Client: My target is bacterial dimethylargininase: MWIAITREVSPALAACQLSFVERDAIDVDRARAQHAAYRAALEGLGCRVLELPAEAAWPDSVFVEDVALAFDELAIATRPGAESRRDEGSAVLELLGSVRAVSRIEAPGTLDGGDVLRIGKRVFVGISARSNAAGHGQLRDLLAPHGYTVESVAMRDCLHLKSAVTQVGESTVLVNPAWVDIGPFAGYDCIEIDPTEPHAANAVRVGDALLYPDGFPQTLARLRSAGIDVTTVDVSELQKAEGAVTCCSILLRSGAAPASA

My starting nanobody, numbered sequentially like the target, is: QWQLVESGGGLVQAGGSLRLSCTASGRSDGGHSDGWYRQTAGNEREWVAFILSSGFTLYADSVKGRFTISRDNAKNTVYLQMNSLKPEDTAVYYCARWRVPYGRPNVEYYWGQGTPVTVSS

Computed backbone of the complex, before any changes:
């Protein structure tokens, strides 16, 4: 029983922040249609989708992943590395507060949710321009009482850790080894992306199923050869905004309502 | 710090209507979310409707088009208008309030004691 928190594409998406991709023309109406199909795909995989309205003031607000983290025991308000994004999270946090206790990353810490990969009780956090050492330390302190370990991971040439590595099976990761140190993941089965498809490492796992972007046929073939049940979706306009399939939702298991304070 | 008190529950025939109220002690500063939950015996408390600090509302699929959440901050009261009631709407209904306080690490949650609703067929 999965809940997916999403936000409709901002009419200002074309003004998005870019770090590692060149600006290309974005068809916002097409991006909205692709986001609707992404949401329908999540519903088809068994998610109950809670969609927040578009925010014209925040071009990147469709990428809710970066502003909050959801764990079984708590939710955490991040503090995005891009200053322009630090006010995006209030409605996301109010909604998370309906089902989780909420804590936050405080200054001087920065943390983008796209840098945080959770596999069971192991949490990996990318060392990036968006997520600093203070943010890593605060995340570790917030999660340690709940039995999580937090490991910092070196990465290069990409925006977020989850641009370079995501979980695609219970013990399996999909990785771009050109962008991330694979040593921390040695205990997992690693599927490497096809090197002609450098952006192919981002996937959303819902239970045993995988939601994956169109446009990476060589890497998709590797995933299917490994026995992974893959549903694809066209997110090409969102990819121009440096987004991917993990970026557009926060996934959490449904649980008991929050206890009284 | 709020104390929440629900009222308006009771027995109603299928197809009928009820309006639940949840009044909080103290004053509303508008910086909070409110919600209604329901619980049947032996089950987890389930979400029914939310109203965010902005006034944006969300509904569970099972109640969309039949239930309406609203809030009067001057009276510090949240309402759930329940129309076209069905026997499966029978539950204890709870209101909740929460906010993410600035400069503090944890969200503050407040719950009412619950008001029972029975919908007879």
């Amino acid at each position: 029983m999965w809940i997916a928190i999403t936000r409709e594409v901002s009419p200002a998406l074309a003004a998005c922040q870019l770090s590692f991709v060149e600006r290309d023309a974005i068809d916002v109406d097409r991006a909205r249609a692709q986001h609707a199909a992404y949401r329908a795909a999540l519903e088809g995989l068994g998610c109950r989708v809670l969609e927040l309205p578009a925010e014209a003031a925040w071009p990147d607000s469709v990428f809710v992943e970066d502003v909050a983290l959801a764990f079984d025991e708590l939710a955490i308000a991040t503090r995005p590395g891009a200053e322009s994004r630090r006010d995006e999270g209030s409605a996301v946090l109010e909604l998370l507060g309906s089902v989780r206790a909420v804590s936050r990353i405080e200054a001087p810490g920065t943390l983008d949710g796209g840098d945080v990969l959770r596999i069971g009780k192991r949490v990996f956090v990318g060392i990036s321009a968006r997520s600093n050492a203070a943010g890593h330390g605060q995340l570790r302190d917030l999660l340690a009482p709940h039995g999580y370990t937090v490991e910092s991971v070196a990465m290069r040439d990409c925006l977020h850790l989850k641009s370079a590595v995501t979980q695609v099976g219970e013990s399996t990761v999909l990785v771009n080894p050109a962008w991330v140190d694979i040593g921390p993941f040695a205990g997992y089965d690693c599927i490497e992306i096809d090197p002609t498809e450098p952006h192919a490492a981002n996937a959303v796992r819902v239970g045993d199923a995988l939601l994956y972007p169109d446009g990476f046929p060589q890497t998709l073939a590797r995933l299917r050869s490994a026995g992974i049940d893959v549903t694809t979706v066209d997110v090409s306009e969102l990819q121009k905004a440096e987004g991917a399939v993990t970026c557009c939702s926060i996934l959490l298991r449904s649980g008991a309502a929050p206890a009284s304070a | 710090q709020w104390q929440l008190v629900e009222s308006g529950g009771g027995l109603v025939q299928a197809g009928g209507s009820l309006r639940l109220s949840c009044t909080a002690s103290g004053r509303s500063d508008g910086g909070h979310s409110d919600g209604w939950y329901r619980q049947t015996a032996g089950n987890e408390r389930e979400w029914v409707a939310f109203i965010l600090s902005s006034g944006f509302t969300l509904y569970a699929d099972s109640v969309k088009g039949r239930f309406t959440i609203s809030r009067d901050n001057a009276k510090n009261t949240v309402y759930l208008q329940m129309n076209s009631l069905k026997p499966e709407d029978t539950a204890v209904y709870y209101c909740a309030r929460w906010r993410v306080p600035y400069g503090r690490p944890n969200v503050e949650y407040y719950w009412g004691q619950g008001t029972p609703v029975t919908v007879s067929s």

Consultant: The structures and binding effects discussed here are all predictions, not measurements.

Client: I'm deciding whether to order the W98N variant. Does it bind better or worse than the starting design?

Consultant: Better, by prediction, so it becomes the parent. In CDR3, Trp98 hydrogen-bonds to the target's Glu94 backbone and covers its Gly97 and Ser98. The smaller Asn98 bonds to the Gly97 backbone instead, while binder Trp47 trades contact with target Arg48 for a bond to Ser98. These polar contacts may outweigh the lost packing.

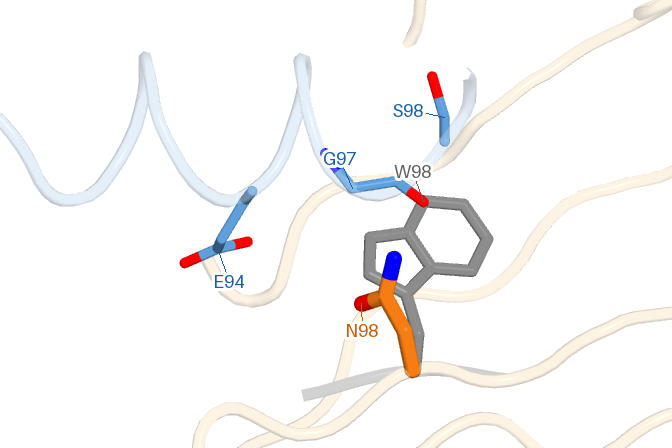
W98N beside target Glu94, Gly97 and Ser98, with the old side chain gray, the new one orange and target residues blue. Throughout, dashed lines are the polar contacts of just the one model drawn; some don't hold up in repeat predictions, and the text doesn't count them.

Client: Does binding rise after S33V, V100I and N106G?

Consultant: No, predicted binding falls sharply. Val33 meets target Glu94 and Ile100 reaches target Leu93 and Arg104, but the hydrogen bonds from binder Asn106 to Ser103 and Trp47 to Ser98 disappear. No single mutation can be blamed, and the parent stays.

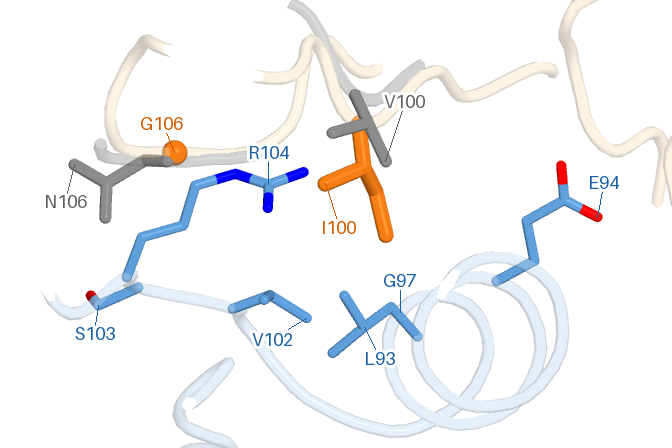
V100I and N106G near target Leu93, Val102, Ser103 and Arg104.

Client: If the binder carried F50T and F56S, would binding get stronger?

Consultant: No, it is expected to weaken greatly. In CDR2, Phe50 rests on the target's helical Glu94, Leu95 and Ser98, and Phe56 on its Pro53. Thr50 offers only a hydrogen bond to Ser98, and Ser56 hardly reaches Pro53. Small polar groups probably cannot replace that aromatic surface.

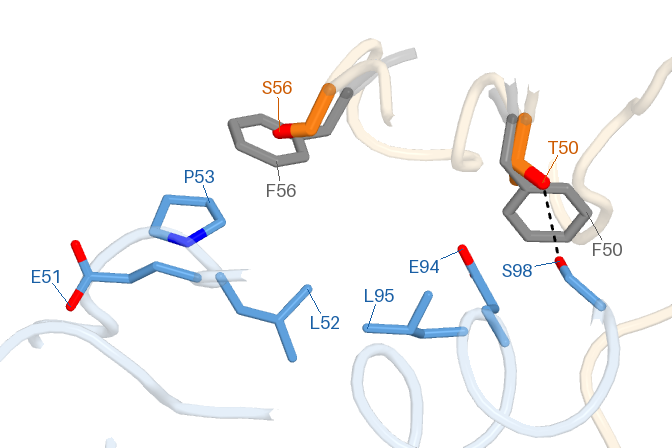
F50T and F56S near target Pro53, Glu94, Leu95 and Ser98.

Client: Is combining S53N, R104Y and Y109E favourable or unfavourable?

Consultant: Strongly unfavourable in the predictions. The parent's Ser53 hydrogen-bonds to target Glu94 and its Tyr109 to the backbone of target Gly97 and Arg100, while binder Arg104 is peripheral. The variant cannot be placed reliably, so losing those bonds is only a possible explanation.

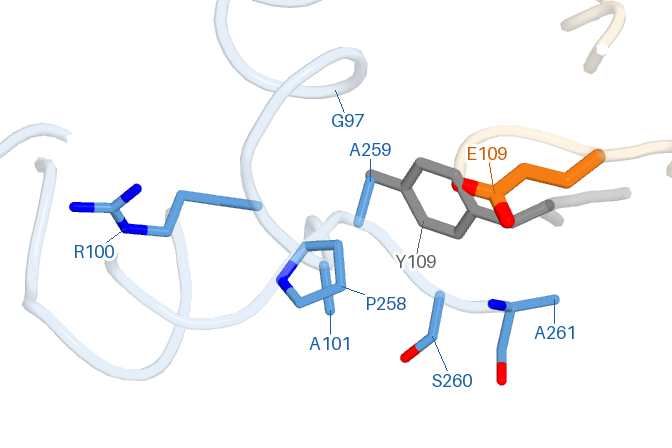
Y109E near target Gly97, Arg100, Ala101 and Pro258.

Client: Is the N98W, V100I, N106G variant worse than the parent?

Consultant: No, it is predicted to be far better, and becomes the parent. Trp98 regains its bond to the target's Glu94 backbone and its cover over Gly97 and Ser98. Ile100 lies against target Val102, and Gly106 pairs backbone to backbone with that residue, replacing the side-chain bond to Ser103. Binder Pro101 and Pro105 gain contacts along the same strand, perhaps because glycine lets the loop fit closely. V100I and N106G fare badly alongside Asn98 and Val33, so context seems to matter.

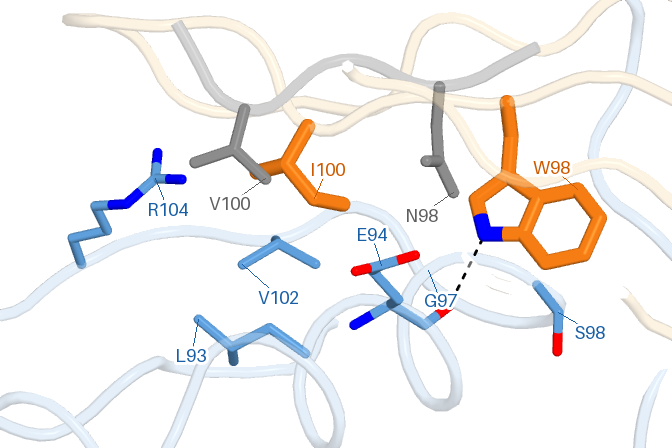
N98W and V100I near target Leu93, Glu94, Gly97, Ser98 and Val102.

Client: Would an L52R, L58P, Y109A variant bind better or worse?

Consultant: Much worse, as modelled, with no trustworthy placement. In the parent, Leu52 contacts target Glu94 and Leu95, Leu58 target Leu50 and Leu95, and Tyr109 target Ser98 and Pro258. The mutations plausibly strip away this packing, and proline may distort the binder's strand.

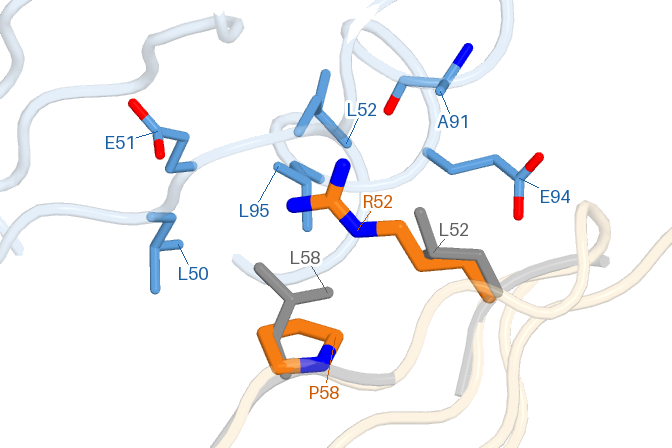
L52R and L58P, laid onto the parent's pose, near target Leu50, Glu94 and Leu95.

Client: Does binding rise after S33V and Y109F?

Consultant: Yes, computed binding rises, and both are carried forward. In CDR1, Val33 replaces a hydrogen bond to target Glu94 with packing. Phe109 gives up tyrosine's bond to the target's Ser98 backbone but keeps the Pro258 contact and backbone pairing with Ala261. The two hydroxyls appear dispensable here, though neither mutation earns the credit alone.

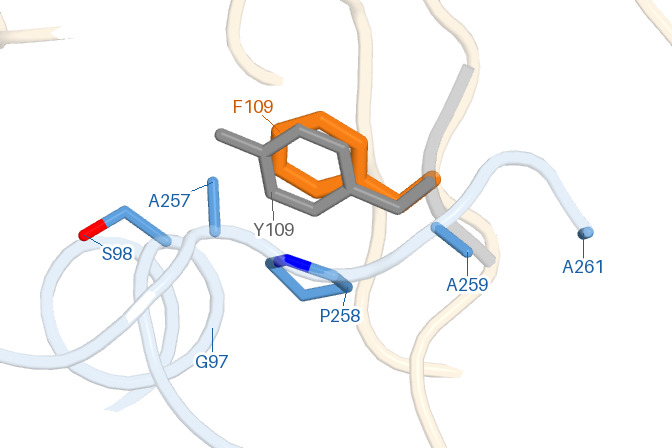
Y109F near target Gly97, Ser98, Pro258 and Ala261.

Client: With V107R, would binding get stronger?

Consultant: No, predicted binding stays about the same, so the parent keeps Val107. Valine touches target Gly97, Ala101 and Pro258. Arginine preserves these contacts, reaches target Arg100 and bonds to the Gly97 backbone, but binder Ile100 loses Leu93. The gains and loss may cancel.

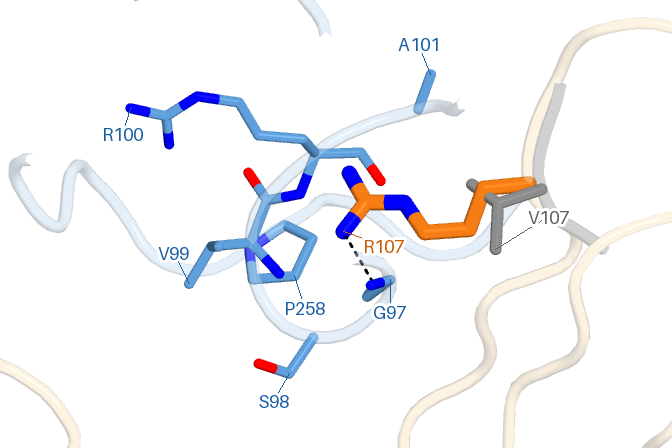
V107R near target Gly97, Arg100, Ala101 and Pro258.

Client: Is W98T with V107I favourable or unfavourable?

Consultant: Very unfavourable, by prediction. Thr98 loses the bond to target Glu94 and merely grazes Gly97 and Ser98. Ile107 shifts from target Gly97 and Pro258 toward Val102, while binder Ile100 and Pro105 lose their strand contacts. Removing the large ring may unsettle CDR3, although Ile107 could contribute.

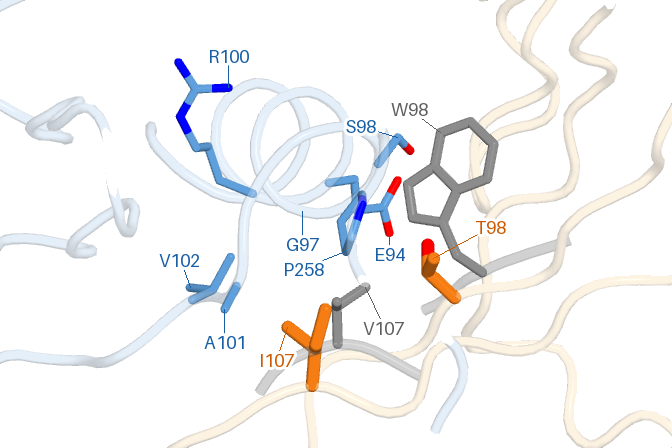
V107I and W98T near target Glu94, Gly97, Ser98, Ala101 and Val102.

Client: Is the L52Y, F109Y variant worse than the parent?

Consultant: Yes, it is predicted to be far worse. The parent's Leu52 only skims the target, and its Phe109 lies against target Pro258. The variant's placement is too uncertain to read contacts from. Earlier parents tolerate Tyr109, which casts suspicion on Tyr52.

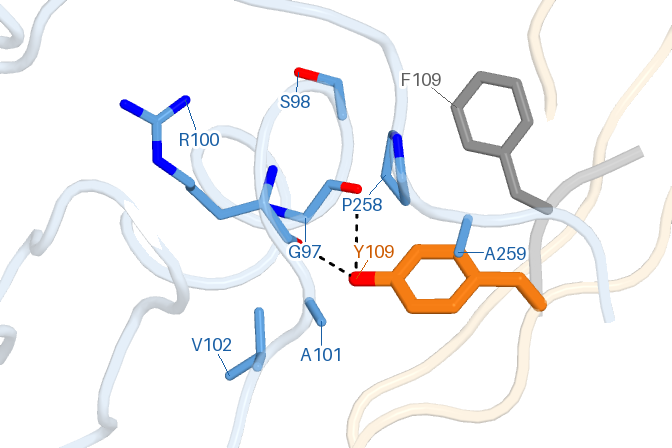
F109Y near target Gly97, Ser98 and Pro258.

Client: What about ordering L52Y alone: better or worse?

Consultant: Far worse; modelled binding drops steeply with this mutation alone. Tyr52 gains contact with the target's own Leu52 and Ala91, but binder Leu58 loses Leu95 and Ile100 loses Leu93. The bulkier ring may push the binder away from the helix.

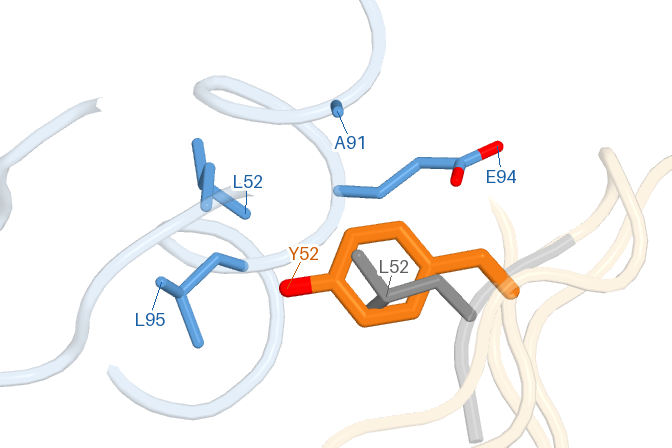
L52Y near target Leu52, Ala91, Glu94 and Leu95.

Client: Does binding rise after I100R?

Consultant: No, it is expected to fall. Arginine keeps isoleucine's contacts with target Leu93 and Val102, but brings a positive charge close to target Arg104. Repulsion is the likely cost.

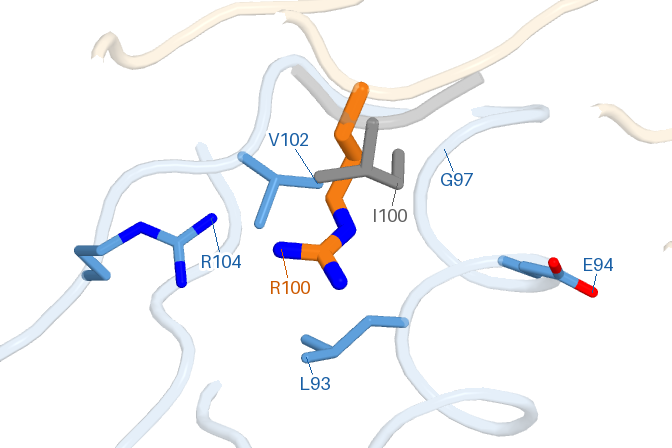
I100R near target Leu93, Val102 and Arg104.

Client: If the binder carried L52S, I100Y and F109H, would binding strengthen?

Consultant: No, the predictions show a large weakening. Ser52 makes little contact, and Tyr100 leaves target Val102 for Ala77 and Ser90 while keeping Leu93. His109 retains phenylalanine's contacts and adds a bond to target Gly97. Binder Phe50, Leu58 and Pro105 each lose some packing, which the new hydrogen bonds apparently cannot offset.

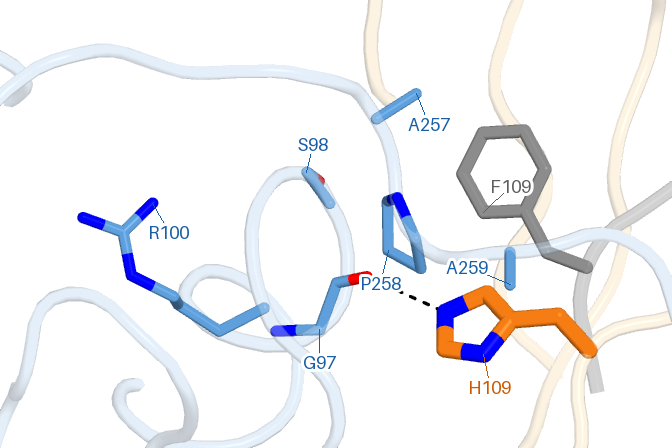
F109H near target Gly97, Ser98 and Pro258.

Client: Is V107N favourable or unfavourable?

Consultant: Unfavourable, as computed. Asn107 hydrogen-bonds to the backbone of target Gly97, Arg100 and Val102, but loses valine's packing against Gly97, Ala101 and Pro258. An amide must shed water to form such bonds, so they may not repay the loss. Arginine, which keeps that packing, is tolerated here.

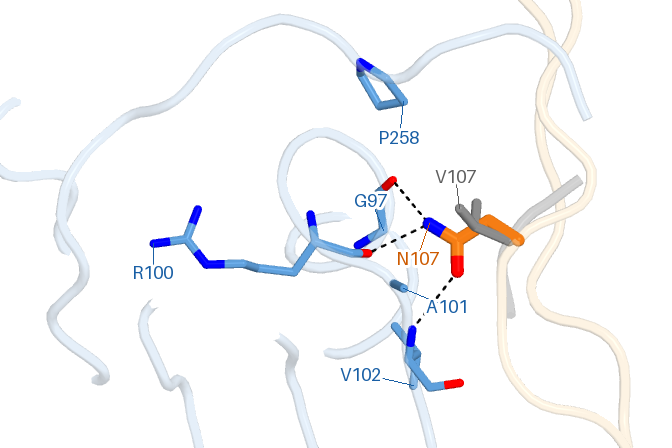
V107N near target Gly97, Arg100, Ala101, Val102 and Pro258.

Client: Is the L58F, P105S, Y110Q variant worse than the parent?

Consultant: Yes, its predicted binding is worse. Phe58 adds target Glu51 and Leu52 to leucine's contacts, Ser105 still meets target Ser103, and Gln110 loses tyrosine's hold on target Ala261. Binder Phe50, Phe56 and Val107 also lose contacts. Crowding by Phe58 is possible, but the three effects cannot be separated.

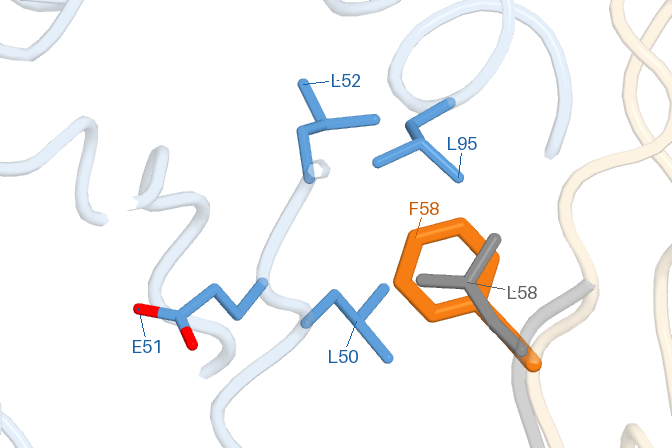
L58F near target Leu50, Glu51, Leu52 and Leu95.

Client: Which design comes out best overall?

Consultant: The one carrying S33V, V100I, N106G and Y109F, with Trp98 as at the start. It is predicted to bind far better than the starting design, through a confidently modelled interface.

Its sequence is: QWQLVESGGGLVQAGGSLRLSCTASGRSDGGHVDGWYRQTAGNEREWVAFILSSGFTLYADSVKGRFTISRDNAKNTVYLQMNSLKPEDTAVYYCARWRIPYGRPGVEFYWGQGTPVTVSS

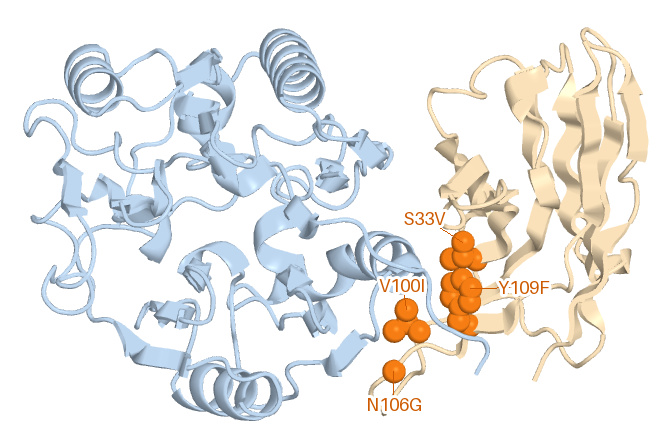
The whole final complex, with the target pale blue, the binder pale orange and side chains that differ from the start as orange spheres.

Client: So what does this target want from a binder?

Consultant: The predictions favour mostly nonpolar cover over the target's helix from Leu93 to Ser98 and its nearby Leu50 to Pro53 stretch. Binder Phe50, Phe56, Leu58 and Trp98 supply it, while Val33 and the hydrogen-bonding Ser53 meet target Glu94. Asparagine is preferred at binder position 98 in the starting loop, but the best combination has tryptophan.

Along the target's Val102 strand, they favour an aliphatic Ile100 together with Gly106 for backbone pairing. Against the target's Pro258, they favour a side chain at 107 that keeps valine's packing, and an aromatic ring at 109.

They disfavour tyrosine at binder position 52, positive charge at 100, asparagine at 107, and small polar replacements for both CDR2 phenylalanines. Extra hydrogen bonds here seldom make up for lost packing.